# Exploring a minibinder against tRNA(adenine(34)) deaminase

A leucine on a surface helix of tRNA(adenine(34)) deaminase, an RNA-editing enzyme, sits at the center of this site, ringed by side chains from a 93-residue minibinder. Every structure and binding effect described here is computed, not measured.

Target sequence: MNQWMERAVELALQNIAQGGQPFGAVLVKGEEIIGEGVNELHLRPDSTGHAELLALRRAQEKLGSIDLRGTVMYASGAPCPMCFGAMAMAGVDKAYYANSLADAMAVGLSRSSEVYADLQKINEERVFRMIHMPVEDIAKSPMHVWHSKT

Starting binder: GDDDDDPEENEAVARYLRELLAKGRLVEVLRIAMALRAAAQGADVDLNAYLFGDSDADDDDSSPRARRRRQRRARRLLRVVRRVIAEWLEARQ

Co-folded model of the target and the binder:
Amino acid sequence: MNQWMERAVELALQNIAQGGQPFGAVLVKGEEIIGEGVNELHLRPDSTGHAELLALRRAQEKLGSIDLRGTVMYASGAPCPMCFGAMAMAGVDKAYYANSLADAMAVGLSRSSEVYADLQKINEERVFRMIHMPVEDIAKSPMHVWHSKT
Amino acid sequence: GDDDDDPEENEAVARYLRELLAKGRLVEVLRIAMALRAAAQGADVDLNAYLFGDSDADDDDSSPRARRRRQRRARRLLRVVRRVIAEWLEARQ
């Protein structure tokens, strides 16, 4: 286990000691940690307070940029679909994790696996469905307005 | 009350955790903490496998009374884990 994963696991252990869930993460660029996070669901009503997402946001704040190309995430547990999407959209090169989705499921933490499985279905068959409701007047569509002004 | 009823086990677990931390086996400590937290919340987790390697495999008592005893044991041991982790973190500062 390299020093970056050791730090991510140390953060998870710290979070457990403070009453939180067992999740920590660090985002690395070159030889520097540019963002750290722990699961903060015990601190405030914020369902997005996952270790990876917070580490990512803190790194973007530090760099003054949304572009995270050239970075690598180290997470104590396998990223959930929300954190996966955030990393992919920001351009994070890859993520390593210590505990698998199976390890999490073995201790009753199954939400990530459930959402990943649901995402593999076509939209009409998902438990969480996204329903298209088109704008009737295309001249008032925000995408159309934005494009016409550029 | 009943949460403090095995001081010998508490010390054995604390000593084991300190050995793991001293050897840098942090992921194993994390897995132990995860298992204890889950068991304290009612999950059916084989705690002896996490704490002592190979547990007594044949004595599977699934009664409600046995489950409550395992939960109480898990809550007690989780407090031990948290204390040992906190001590270890402080020593590193």

That leucine is target Leu13. Binder helices 2 and 4 cover it and nearby Ile16, and helix 2 also reaches target Pro22 and Val107. Each candidate mutates the incumbent, the best design so far, and its mutations carry forward only if it takes over.

## L36M

Q: Binder Leu36, in helix 2, has no lasting contact with the target. Can methionine make a difference?

A: The candidate outperforms the starting design in silico and becomes the incumbent. Met36 makes no lasting contact either, so contacts do not explain the gain.

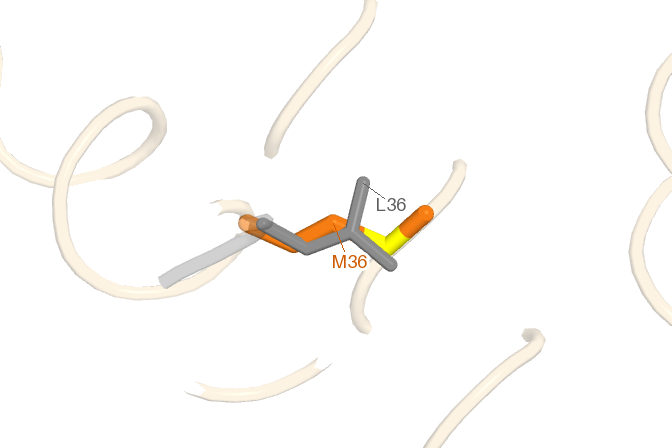
L36M has no target residue near enough to draw; close-ups show old side chains in gray, new ones in orange and target residues in blue. Dashes in these pictures mark polar contacts in a single prediction; the description keeps to bonds found in a majority of the models.

## R37M+Q41R

Q: In binder helix 2, Arg37 hydrogen-bonds to the backbone of target Gly20 and rests against Gln21, while binder Gln41 has no steady partner. What happens with methionine and arginine, respectively?

A: This pair outperforms the incumbent in silico and is kept. Met37 lies against target Ile16 and Pro22, and Arg41 grazes target Val107 and Leu109. A flexible nonpolar chain plausibly suits the Ile16 patch, though neither mutation is tested alone.

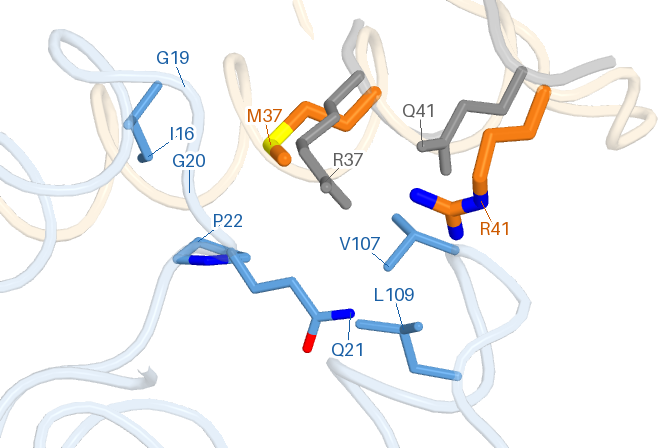
R37M+Q41R is shown with target Ile16, Gly20, Gln21, Pro22, Val107 and Leu109.

## V27L+L30I

Q: On helix 2, binder Val27 touches target Met1, and binder Leu30 meets target Val9, Ala12, Leu13 and Pro22. How do leucine and isoleucine compare?

A: They roughly tie with the incumbent in silico and are dropped. Leu27 reaches target Val9 and Ala98, while Ile30 retains only Leu13 and Pro22. Nonpolar contact seems to be merely redistributed.

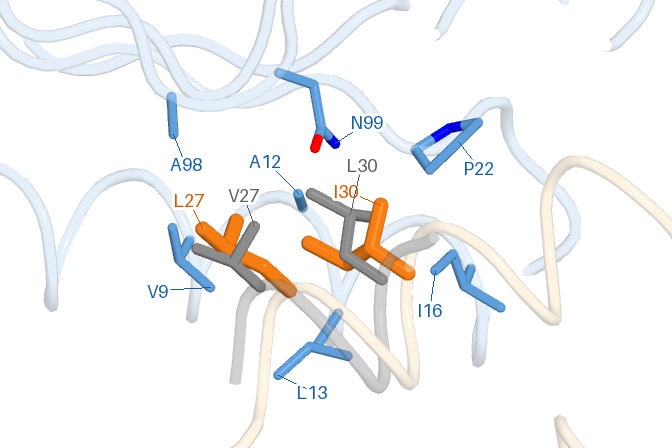
V27L+L30I is shown with target Val9, Ala12, Leu13, Pro22 and Ala98.

## Y50E+R82N

Q: Binder Tyr50, in helix 3, brushes target Ala106 and Val107. Binder Arg82, in helix 4, leans on target Ile16 and Ala17 and hydrogen-bonds to the Ile16 backbone. What do glutamate and asparagine bring?

A: The candidate underperforms by a wide margin in silico and is discarded. Glu50 has no steady contact, Asn82 keeps only Ala17, and binder Arg31 loses its hydrogen bond to target Asn99 and salt bridge to Asp103. These scattered losses suggest a disturbed fit, for which either mutation could be responsible.

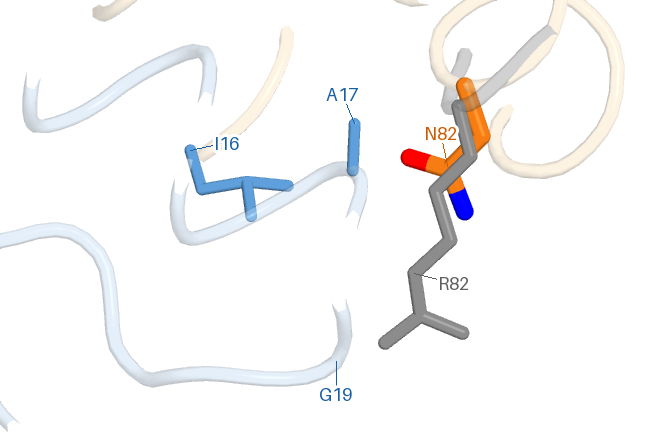
R82N is shown with target Ile16, Ala17 and Gly19.

## G1S

Q: Binder Gly1 begins the chain in a loop, without steady target contact. Does serine matter here?

A: Performance in silico is essentially unchanged, so glycine stays. Ser1 also finds no partner, which probably explains the tie.

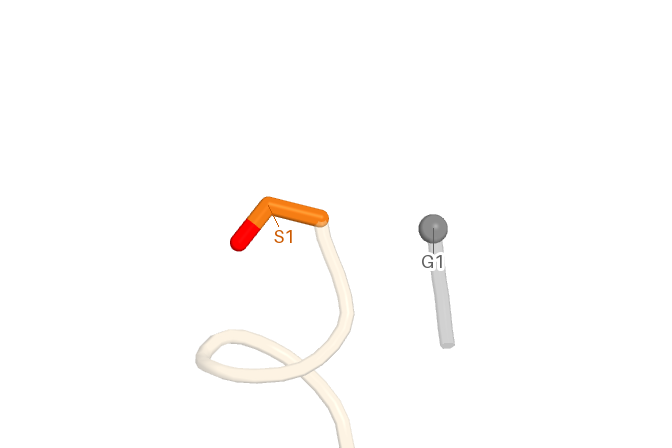
G1S is shown with no target residue in drawing range.

## R41S+L89Y

Q: Binder Arg41 skims target Val107 and Leu109, while binder Leu89, in helix 4, contacts target Glu10 and Gln14. How do serine and tyrosine fare?

A: They come out about level in silico, and the incumbent stands. Ser41 loses the light contacts and Tyr89 keeps leucine's partners, so the ring apparently finds nothing new.

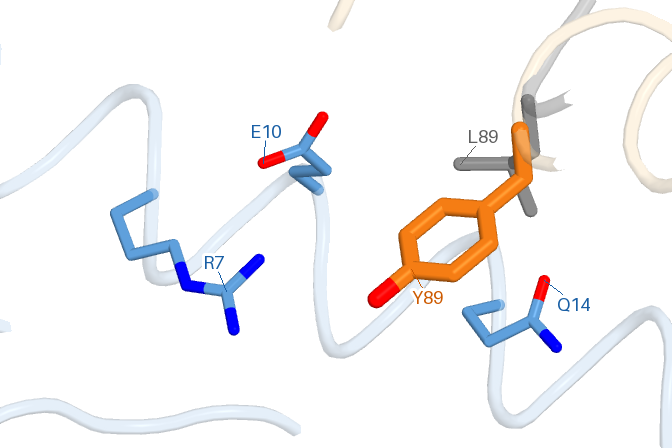
L89Y is shown with target Arg7, Glu10 and Gln14.

## A12R

Q: Binder Ala12, in helix 1, makes no stable target contact. What does a long, charged arginine do?

A: It makes little difference in silico and is not kept. Arg12 gains no partner, and binder Met37 loses contact with target Ile16 at no evident cost.

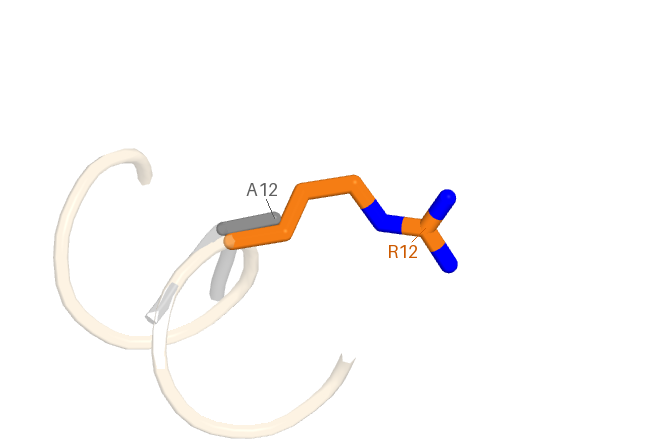
A12R is shown without any nearby target residue.

## A38I+R41Q

Q: Binder Ala38, in helix 2, sits against target Val107, which binder Arg41 grazes along with Leu109. What follows from isoleucine and glutamine?

A: The pair underperforms in silico and is rejected. Ile38 touches target Val107 and Leu109, Gln41 brushes Gln21, and binder Arg82 and Ile85 both lose target Ala17. Added bulk may ease helix 4 away, although the glutamine could also contribute.

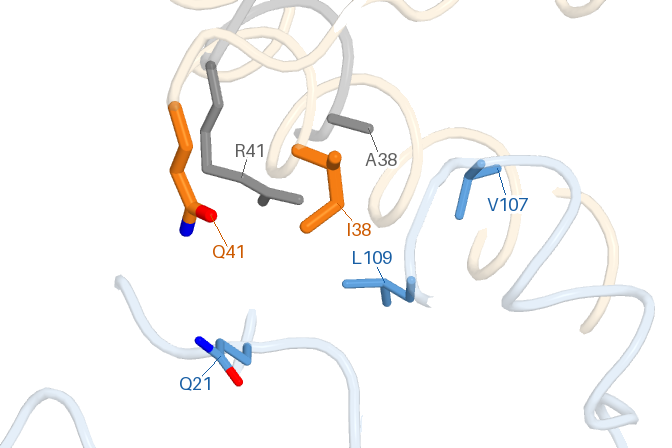
A38I+R41Q is shown with target Gln21, Val107 and Leu109.

## A38G+A43V

Q: Binder Ala38 contacts target Val107, and binder Ala43, in the following loop, has no steady partner. What if the first shrinks to glycine and the second grows to valine?

A: In silico, this candidate outperforms the incumbent and replaces it. Gly38 only just reaches Val107, Val43 covers target Val107 and Gly108, and binder Arg41 now hydrogen-bonds to the Val107 backbone. Glycine may make room for its neighbors to settle in, but the credit belongs to the pair.

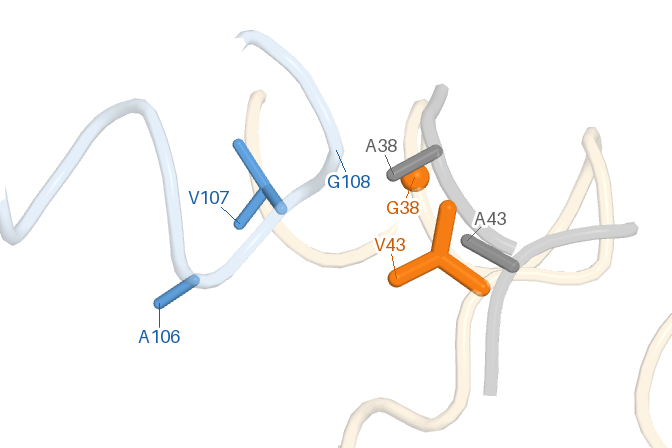
A38G+A43V is shown with target Ala106, Val107 and Gly108.

## G24L+Y50P

Q: Binder Gly24 is a loop residue without steady target contact, and binder Tyr50 lightly meets target Ala106 and Val107. How do leucine and proline perform?

A: They underperform in silico and are set aside. Neither holds a target contact. Binder Leu30 loses target Ala12 and Pro22, and binder Arg31 its bond to Asn99, despite some new contacts elsewhere. Proline may distort helix 3, or the loop may need glycine's flexibility.

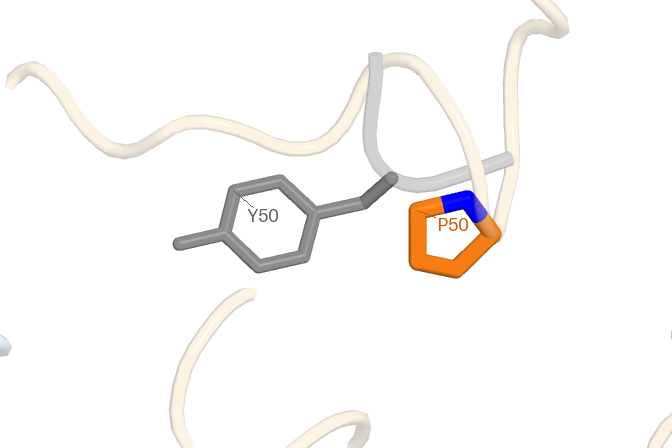
Y50P is shown with the old binder overlaid on the new pose and no target residue in range.

## G1S+A74G

Q: Neither binder Gly1, at the chain's start, nor Ala74, in helix 4, steadily touches the target. Do serine and glycine shift the result?

A: The candidate roughly matches the incumbent in silico and is not adopted. Both positions remain without partners, consistent with the tie.

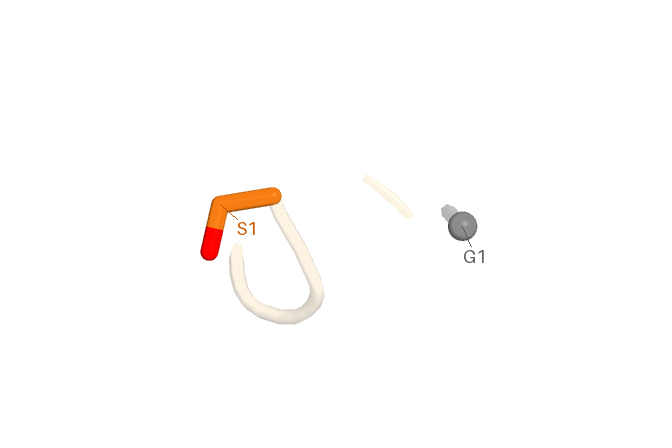
G1S is shown with the old binder overlaid on the new pose and no target residue nearby.

## L26T

Q: Binder Leu26, in helix 2, rests on target Leu13. What does the smaller, more polar threonine do?

A: The result in silico is about even, and leucine remains. Thr26 still meets Leu13, suggesting that a short side chain suffices.

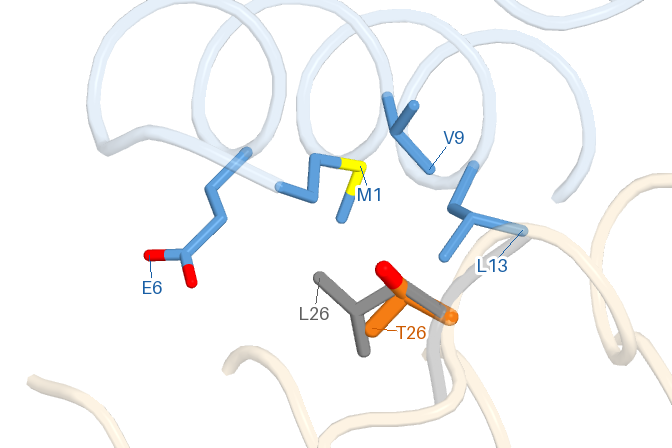
L26T is shown with target Met1, Glu6, Val9 and Leu13.

## L30W+M37L

Q: In helix 2, binder Leu30 nestles among target Val9, Ala12, Leu13 and Pro22, and binder Met37 spans target Ile16 and Pro22. What comes of tryptophan and leucine?

A: This candidate underperforms heavily in silico, leaving the incumbent in place. Trp30 touches target Val9, Ser76, Ala98 and Asn99 and hydrogen-bonds to the Pro22 backbone, while Leu37 keeps only Pro22. Binder Arg31 loses its salt bridge and Arg41 its hydrogen bond. The large ring may force a poorer fit, though its effect is not isolated.

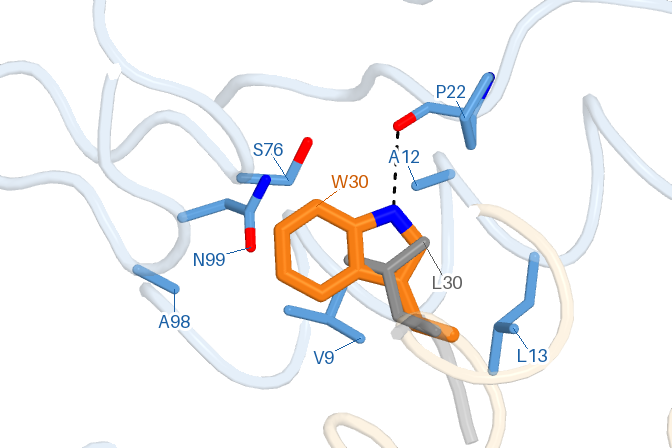
L30W is shown with target Val9, Ala12, Leu13, Pro22, Ser76, Ala98 and Asn99.

## L30I+M34A

Q: Binder Leu30 occupies that same patch, and a turn along, Met34 bridges target Pro22 and Val107. How do isoleucine and alanine compare?

A: They hold about even in silico and are not retained. Ile30 and Ala34 both lose Pro22 but keep their other partners. Binder Met37 may cover that proline well enough.

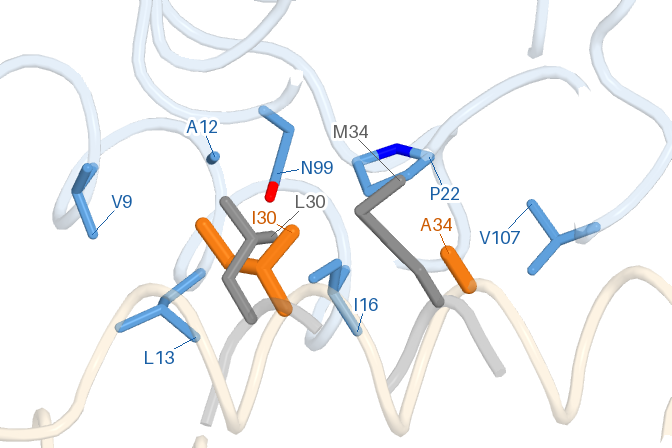
L30I+M34A is shown with target Val9, Ala12, Leu13, Pro22 and Val107.

## R82V+I85L

Q: In helix 4, binder Arg82 contacts target Ile16 and Ala17, with a hydrogen bond to the former's backbone, and binder Ile85 meets target Leu13 and Ala17. What do valine and leucine change?

A: The outcome in silico is a near tie, so the incumbent stays. Val82 only grazes Ile16 and Ala17, and Leu85 contacts Leu13 and Ile16. The hydrogen bond appears dispensable, at least alongside Leu85.

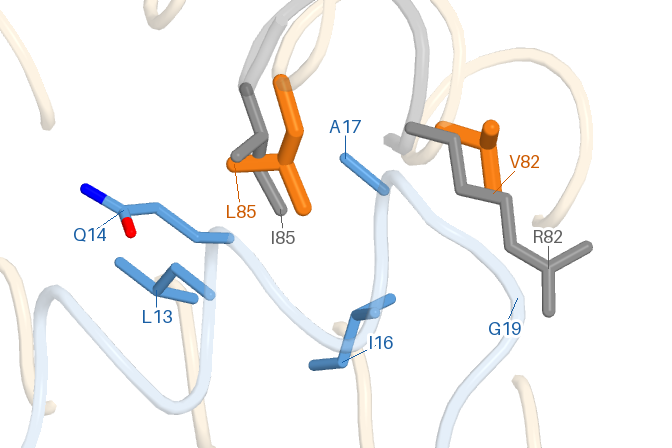
R82V+I85L is shown with target Leu13, Gln14, Ile16 and Ala17.

## L36M+R37M+A38G+Q41R+A43V

The best design carries these mutations and far outperforms the start in silico, with a confidently predicted interface.

Final binder: GDDDDDPEENEAVARYLRELLAKGRLVEVLRIAMAMMGAARGVDVDLNAYLFGDSDADDDDSSPRARRRRQRRARRLLRVVRRVIAEWLEARQ

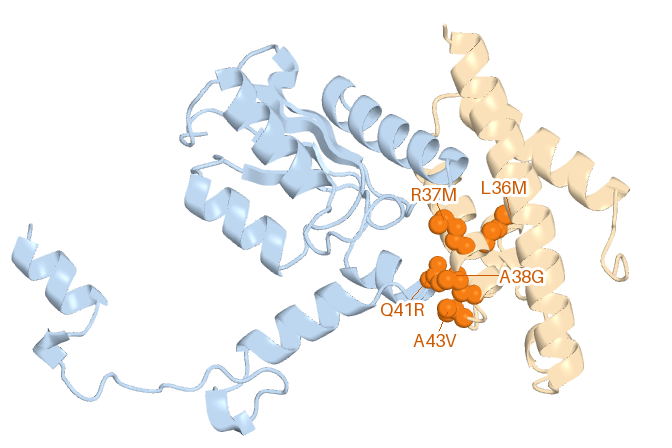
The final complex shows the target in pale blue, the binder in pale orange and the mutated side chains as orange spheres.

The predictions favor moderately sized nonpolar side chains over target Val9, Leu13, Ile16 and Pro22, supplied by binder Leu30, Met37, Ile85 and their neighbors. Near target Val107, they favor binder Gly38 together with Val43, alongside a backbone hydrogen bond from Arg41. Binder Met36 helps for reasons the contacts leave open.

Binder Arg31 and Arg92 form modelled salt bridges with target Asp103 and Glu10, respectively. Arg31's links look worth protecting, since every candidate that loses one underperforms. Binder positions 26, 27, 34 and 85 tolerate the substitutions tried.

The predictions argue against tryptophan at binder position 30, bulk at 38, and glutamate or proline at 50, although each warning rests on a paired mutation.